User: I have an antibody Fv (VH and VL) aimed at the RNA-binding protein KhpA from Rubrobacter xylanophilus, and I want to learn what improves it.
Target sequence: MLRVLVRPLVERPEEVEVSGREEGSRVRLTLRVAEEDMGRVIGRQGRTINAIRKVVKAASVRLGKRVNVEVPD
Starting Fv, VH then VL: VH: QVQLKESGPGILQPSQTLSLTCSFSGFSLDDGYLRVSWIRQPSGKGLEWLAHIEDYGPDRYNPSLKSRLKISKDTSNNQVFLKITSVDTADTATYYCVQRPGRYWGQGTSVTVSS VL: DIVLTQSPGSLAVSLGQRATISCRASESVKEGSYNDMHWYQQKPGQPPKLLIYRASRRASGIPDRFSGSGSRTDFTLTINPVEADDVATYYCQQTLEYPFTFGAGTKLEIK

The two are predicted to dock like this:
Amino acid sequence: MLRVLVRPLVERPEEVEVSGREEGSRVRLTLRVAEEDMGRVIGRQGRTINAIRKVVKAASVRLGKRVNVEVPD
Amino acid sequence: QVQLKESGPGILQPSQTLSLTCSFSGFSLDDGYLRVSWIRQPSGKGLEWLAHIEDYGPDRYNPSLKSRLKISKDTSNNQVFLKITSVDTADTATYYCVQRPGRYWGQGTSVTVSS
Amino acid sequence: DIVLTQSPGSLAVSLGQRATISCRASESVKEGSYNDMHWYQQKPGQPPKLLIYRASRRASGIPDRFSGSGSRTDFTLTINPVEADDVATYYCQQTLEYPFTFGAGTKLEIK
Repeated sequence: MLRVLVRPLVERPEEVEVSGREEGSRVRLTLRVAEEDMGRVIGRQGRTINAIRKVVKAASVRLGKRVNVEVPD
Repeated sequence: QVQLKESGPGILQPSQTLSLTCSFSGFSLDDGYLRVSWIRQPSGKGLEWLAHIEDYGPDRYNPSLKSRLKISKDTSNNQVFLKITSVDTADTATYYCVQRPGRYWGQGTSVTVSS
Repeated sequence: DIVLTQSPGSLAVSLGQRATISCRASESVKEGSYNDMHWYQQKPGQPPKLLIYRASRRASGIPDRFSGSGSRTDFTLTINPVEADDVATYYCQQTLEYPFTFGAGTKLEIK
């Protein structure tokens, strides 16, 4: 789901990558985008990425997991 | 162009609290997004990551100093802060604020903890 | 914590020759197709300056005589040809896992 939400937002959708790791009862999703697309994904004051997280959280409720989304370097 | 500038007390005595300020110019925290780390470097030594703050995630701390560190922000004044409690001589270093992914470093502020 | 071991600790290279600096991570810093390994240059009295990010991508304004390579645990910074302006200490950094960690540095000198 995270890739599907992000790809329309960016100039380089081919560089969008999502990877996941379990850390105990949590799942860490790592979102990678082209450097020039970081601002589009994060948004002003983080508003865009936080909206994306809310959608992902809603989808993850039926899986019983707490999902964290990180946007690394 | 983004510029970061650190400020701090210069000299402290052991047991005091170190308070550091990172001020931004060329970038507004109201209009952009926050993604700042604090890193320190003792004279002639390597680099140590201390803490990180961002608009879209939890604050993060180096566990070796975790109970002593507090990072915070003042978005309206374009500032980020770091406090280190109970300092000792091992905390003597130059302190940098850095906008991730390490593109913009402040010039650093020197802090000496003298006995 | 992911420990980064740089080698050598220092090196002296003639102008116009190649310098090679190694960074080895105690755990893989690769996630997906990306390696969270970065290289910095630091000259005395200055903050570090980003050279290479994601193992092999040059930061803006960095000349192409600086290059990065490697994957997972083994990474290399190459400077070719070395110029006088390259006298500095070079650091690798990983940002895959908290706490973020740096290598101990490699001092480059001109002989």
What is this target, and where does the Fv sit?

Reply: KhpA is a small KH-domain protein, a fold that typically binds RNA through a Gly-X-X-Gly loop. The sequence here may be one domain of it. The modelled site includes that loop (Gly43 to Gly46), the helix faces around Met38, Ile42 and Ile49, the strand residues Glu17, Ser19, Thr30 and Arg32, and the tail at Val71 to Asp73.

The heavy chain covers the helices, the loop and the tail; the light chain covers the strands and nearby Glu15. Numbering runs sequentially along each chain. H: and L: mark binder residues, and residues without a prefix are the target's. Structures and binding changes alike are computed predictions, not measurements.

User: Start with L:Glu31→Asn + L:Tyr34→Arg, both in CDR-L1. What happens?

Reply: This pair is expected to hurt binding badly, so the start remains the running best. L:Glu31 had salt bridges to Arg28 and Arg32 and a hydrogen bond to Thr30. L:Tyr34 lay against Glu17 and Arg32, and its side chain hydrogen-bonded to the backbone of Glu15. Neither replacement is placed reliably in the model. Losing the tyrosine's aromatic surface may contribute, but the trial cannot separate the two changes.

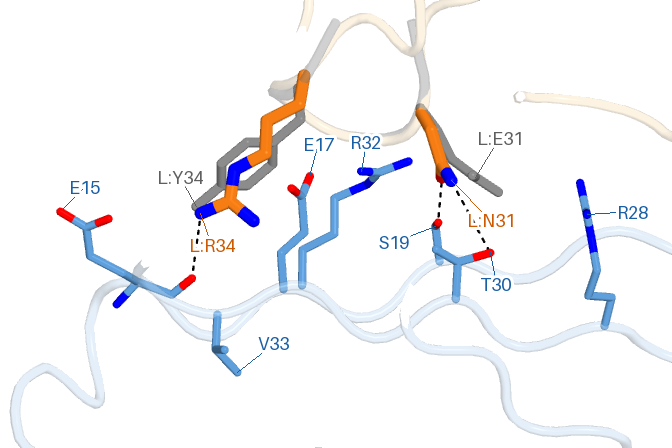
L:Glu31→Asn and L:Tyr34→Arg, shown with Glu15, Glu17, Arg28 and Arg32; old side chains are gray, new ones orange and target residues blue. These views use one predicted model apiece and draw its polar contacts as dashes; a bond that most other predictions lack is treated as absent in the text.

User: Now the heavy chain: H:His52→Lys in CDR-H2 + H:Arg100→Tyr in CDR-H3.

Reply: Binding is predicted to improve, and both changes are carried forward. H:His52 had no steady contact, and H:Lys52 only just reaches Asp73. H:Arg100 gives up its salt bridge with Asp73; as tyrosine it rests against Met38 and Asp73. A plausible reason is that an aromatic ring suits Met38 better than a charged chain does, though the pair shares the credit.

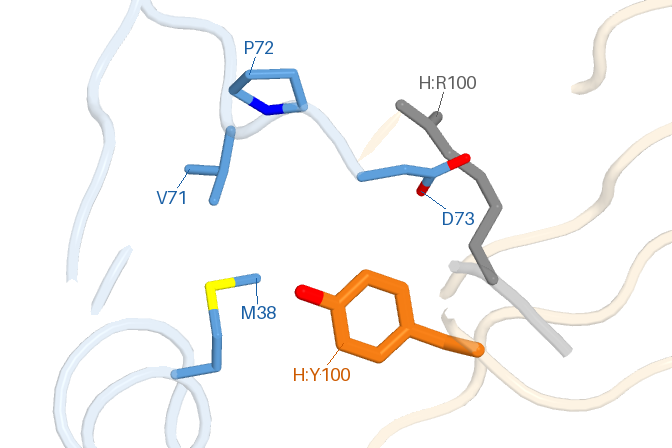
H:Arg100→Tyr, shown with Met38 and Asp73.

User: Back to the light chain, with L:Tyr34→Leu + L:Arg57→Leu. L:Arg57 is in CDR-L2.

Reply: The result is a poorer predicted binder, and the running best stands. The tyrosine's contacts with Glu15, Glu17 and Arg32 go, as does the salt bridge from L:Arg57 to Glu15. Neither leucine settles into a reliable position. Leucine can supply neither a hydrogen bond nor a charge from its side chain, which may be why it fits poorly beside these charged residues.

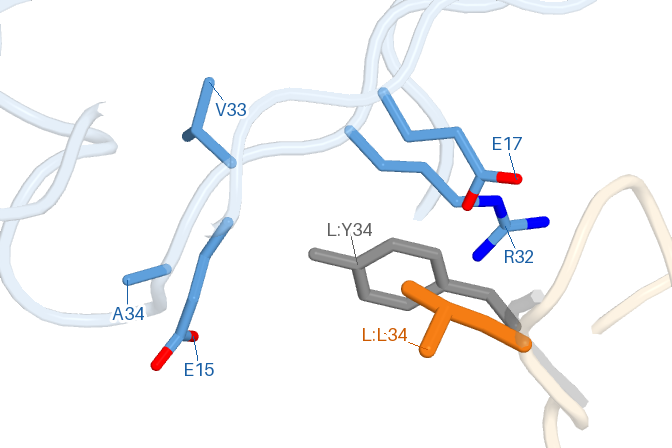
L:Tyr34→Leu, shown with Glu15, Glu17 and Arg32.

User: What about H:Leu29→Glu in CDR-H1 + H:Tyr100→Arg?

Reply: Predicted affinity is essentially unchanged, so neither change is kept. H:Leu29 had only a marginal contact with Gln45, and H:Glu29 has no steady one. H:Arg100 forms a salt bridge with Glu35 in place of the tyrosine's contacts with Met38 and Asp73. Meanwhile, H:Asp30 and H:Asp31 lose their links to the Arg44–Gln45 loop. The gains and losses may roughly cancel.

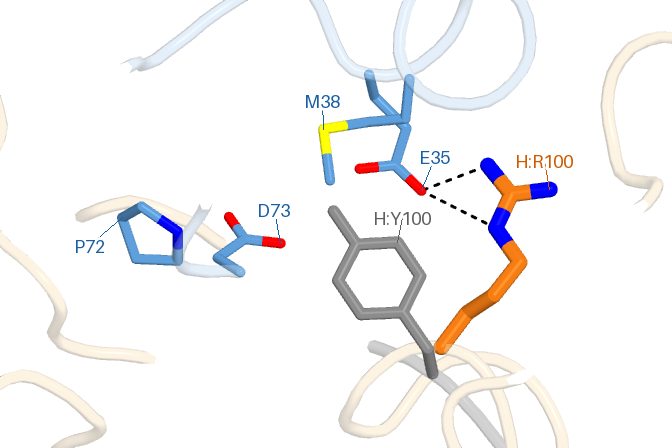
H:Tyr100→Arg, shown with Glu35, Met38 and Asp73.

User: Next is a single change, L:Glu31→His.

Reply: No real difference is predicted, and glutamate stays. The salt bridge with Arg32 disappears, but L:His31 still touches Thr30 and gains a hydrogen bond to Ser19. Histidine is polar too, so the new hydrogen bond may offset the lost charge pairing.

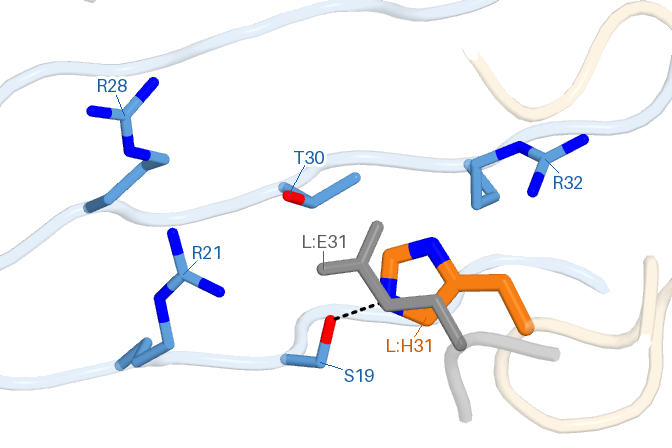
L:Glu31→His, shown with Ser19, Thr30 and Arg32.

User: Then H:Asp30→Thr in CDR-H1 + H:Tyr56→Trp in CDR-H2?

Reply: The pair is expected to help, and it joins the running best. H:Thr30 keeps a backbone hydrogen bond to Gln45 but loses the one to Arg44. H:Trp56 retains all the tyrosine's listed contacts: Ile42, Ile49 and a backbone hydrogen bond to Arg53. Tryptophan's larger ring may cover the isoleucines more fully, but the contact list doesn't prove it, and the two changes came together.

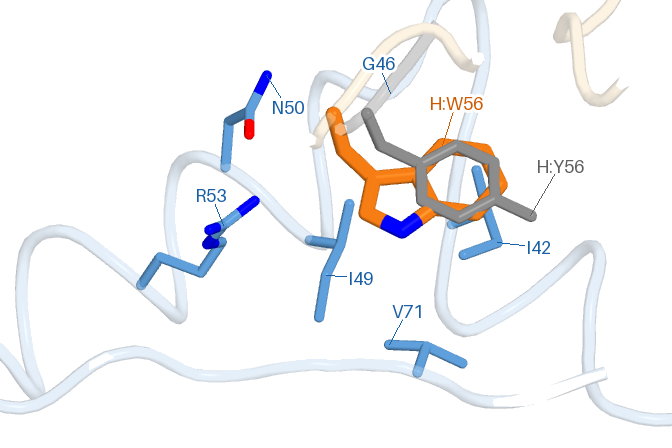
H:Tyr56→Trp, shown with Ile42, Ile49 and Arg53.

User: Suppose H:Trp56→Tyr is combined with L:Arg57→Asn.

Reply: That is a poorer predicted binder, so H:Trp56 and L:Arg57 both stay. H:Tyr56 holds the same contacts and adds Val71. L:Asn57, however, has no steady contact where L:Arg57 had a salt bridge with Glu15. The missing charge pairing is a likely factor, although the smaller ring at H:56 could also contribute.

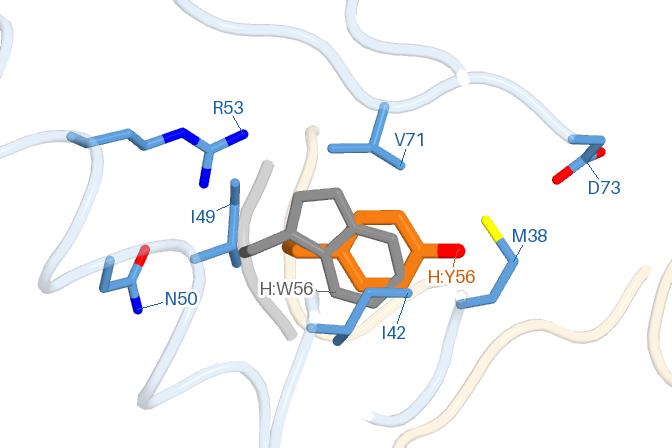
H:Trp56→Tyr, shown with Ile42, Ile49, Arg53 and Val71.

User: What does H:Arg60→Gly do, alone, at the far end of CDR-H2?

Reply: It is predicted to impair binding, and the arginine is retained. In the running best, H:Arg60 forms a salt bridge with Glu70; glycine has no side chain and makes no steady contact there. With only one residue changed, the loss of that charge pairing is the natural explanation.

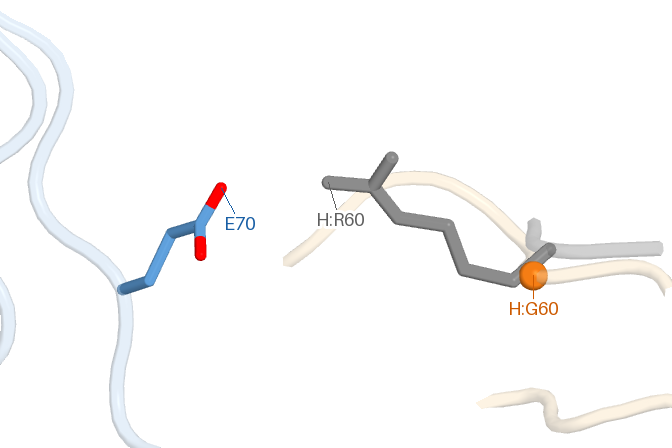
H:Arg60→Gly, shown with Glu70.

User: And H:Pro101→Arg, also alone, in CDR-H3?

Reply: Predicted affinity is higher, and H:Arg101 is carried forward. The proline had no steady contact in the running best. The arginine forms a salt bridge with Glu35 and lies against Asp73, while H:Arg103 loses its own bridge to Glu35. A positive charge between two acidic residues probably accounts for the gain.

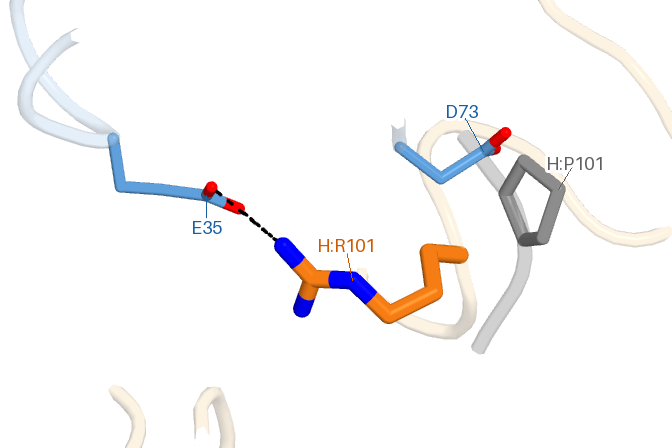
H:Pro101→Arg, shown with Glu35 and Asp73.

User: Try H:Arg101→Phe + L:Phe100→Tyr, the latter in CDR-L3.

Reply: This combination is expected to hurt, so the running best is unchanged. H:Phe101 still touches Asp73 and gains a backbone hydrogen bond to it, but the salt bridge with Glu35 is gone. L:Tyr100 loses the contact L:Phe100 had with Asp73. Phenylalanine's lack of charge beside two acids may be part of the cause; the light-chain share is unknown.

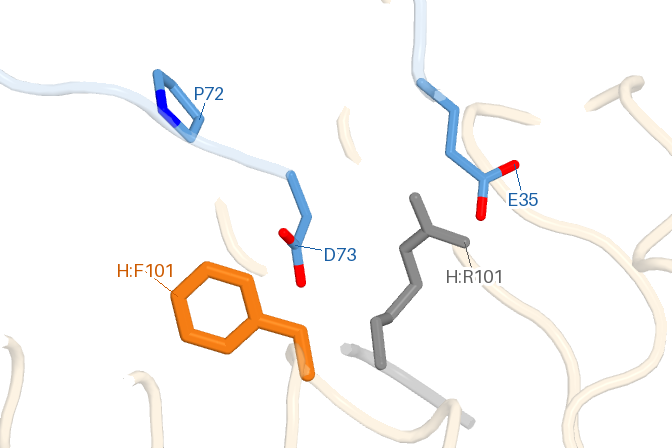
H:Arg101→Phe, shown with Glu35 and Asp73.

User: Now two CDR-H1 changes, H:Thr30→Gln + H:Tyr33→Leu.

Reply: Binding is predicted to be worse, and neither change is adopted. H:Gln30 keeps the backbone hydrogen bond to Gln45. H:Tyr33 had touched Met38, Gly39 and Ile42, whereas H:Leu33 reaches only Ile42. The smaller, non-aromatic side chain may leave part of that surface uncovered.

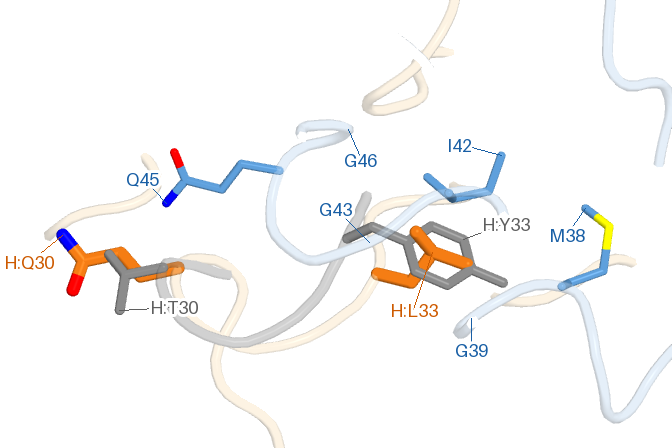
H:Thr30→Gln and H:Tyr33→Leu, shown with Met38, Gly39, Ile42 and Gln45.

User: How about H:Lys52→Arg + L:Ser33→Tyr?

Reply: This too is a poorer predicted binder, and the running best holds. H:Arg52 preserves the salt bridge that H:Lys52 has with Asp73. L:Tyr33 keeps its backbone hydrogen bond to Glu17 and lies against that residue, but loses the serine's side-chain hydrogen bond. Tyrosine's bulk may be awkward there, though the contacts don't settle it.

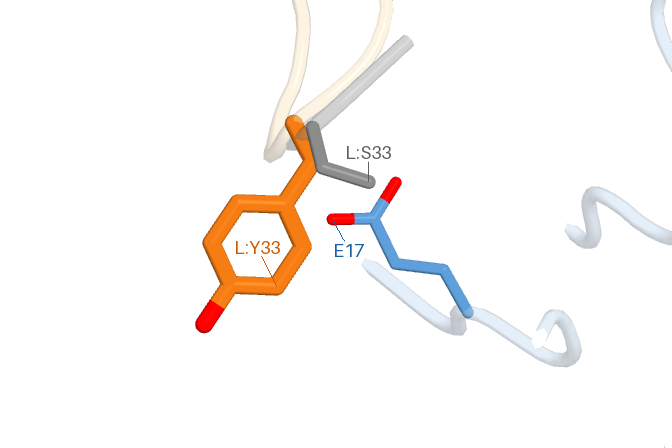
L:Ser33→Tyr, shown with Glu17.

User: And L:Ser33→Arg + L:Tyr53→Arg, the second in the framework beside CDR-L2?

Reply: Predicted affinity is lower again, and both original residues stay. On paper the contacts look good: L:Arg33 forms a salt bridge with Glu17, and L:Arg53 exchanges the tyrosine's contact with Glu35 for a salt bridge. Those gains don't explain the result. L:Arg54 does lose its hydrogen bond to the backbone of Val33, but whether that matters is unclear.

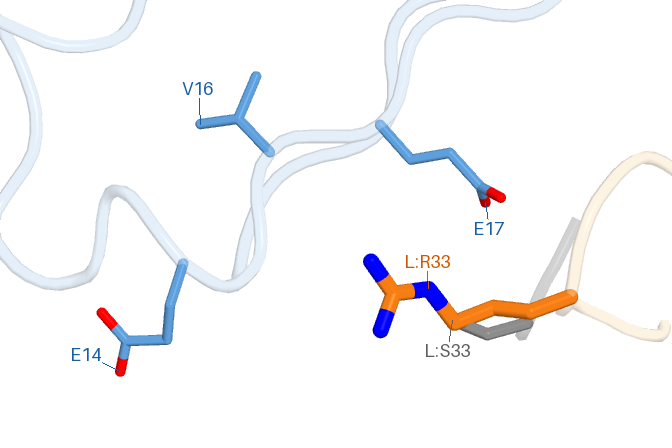
L:Ser33→Arg, shown with Glu17.

User: Return to CDR-H1 for H:Thr30→Gln + H:Tyr33→Trp.

Reply: The pair is predicted to impair binding, so threonine and tyrosine remain. H:Gln30 has backbone hydrogen bonds to both Arg44 and Gln45. H:Trp33 still covers Gly39 and Ile42 but loses Met38. The larger ring may fit less well, yet H:Thr30→Gln is present here as it was beside leucine, so position 33 is never tested alone.

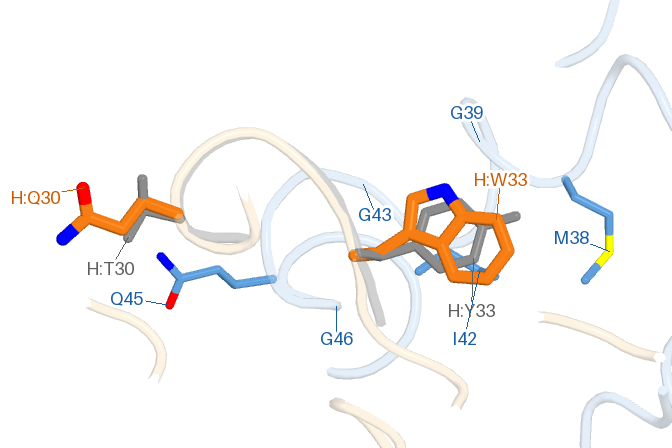
H:Thr30→Gln and H:Tyr33→Trp, shown with Met38, Gly39, Ile42 and Gln45.

User: Finally, H:Leu29→Glu + H:Gly32→Gln.

Reply: This is a better predicted binder, and both changes enter the running best. H:Glu29 makes no steady contact. H:Gln32 keeps the glycine's backbone hydrogen bond with Gln45, while its new side chain lies against Arg44 and hydrogen-bonds to it. That added polar reach is a likely source of the gain, but the pair was not separated.

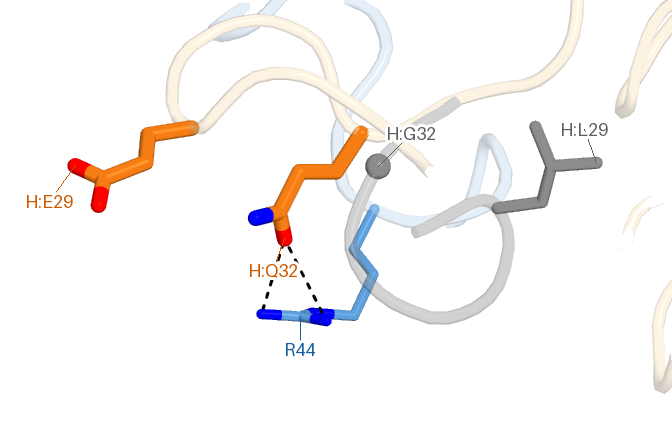
H:Gly32→Gln, shown with Arg44.

User: Where does that leave the design?

Reply: The last running best is the overall best, and its predicted binding is far better than the start's. It carries H:Leu29→Glu, H:Asp30→Thr, H:Gly32→Gln, H:His52→Lys, H:Tyr56→Trp, H:Arg100→Tyr and H:Pro101→Arg; the light chain is unchanged.
Final Fv, VH then VL: VH: QVQLKESGPGILQPSQTLSLTCSFSGFSETDQYLRVSWIRQPSGKGLEWLAKIEDWGPDRYNPSLKSRLKISKDTSNNQVFLKITSVDTADTATYYCVQYRGRYWGQGTSVTVSS VL: DIVLTQSPGSLAVSLGQRATISCRASESVKEGSYNDMHWYQQKPGQPPKLLIYRASRRASGIPDRFSGSGSRTDFTLTINPVEADDVATYYCQQTLEYPFTFGAGTKLEIK

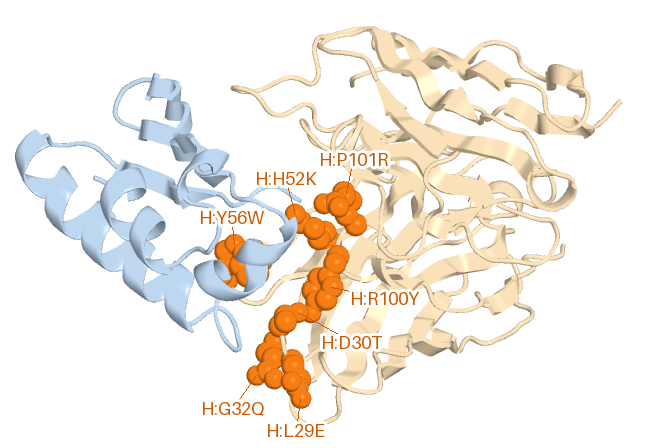
The whole final complex, with the target pale blue, the binder pale orange and the side chains that differ from the start as orange spheres.

User: So what does this target want from a binder?

Reply: The predictions favor positive charge opposite its acidic patches. The clearest cases, each tested alone, are H:Arg60 facing Glu70 and H:Arg101 between Glu35 and Asp73. H:Lys52 facing Asp73 and L:Arg57 facing Glu15 fit the same pattern, though they were only changed alongside other residues.

The helix surface around Met38, Gly39, Ile42 and Ile49 appears to suit aromatic side chains: tyrosine at H:33 and tryptophan at H:56, with tyrosine at H:100 also acceptable. Leucine and tryptophan at H:33 both did worse, but always with glutamine at H:30. Near the Gly-X-X-Gly loop, a polar side chain at H:32 that can reach Arg44 looks useful.

On the strand side, the predictions favor keeping L:Tyr34, which combines a ring with a hydrogen bond, and the small, polar L:Ser33. L:31 is more forgiving, since histidine matched glutamate there.

What to avoid is removing a charge that is already paired, or putting leucine among the charged residues near Glu15. Nor is an extra salt bridge a guarantee: arginines at L:33 and L:53 gained them and still came out worse together.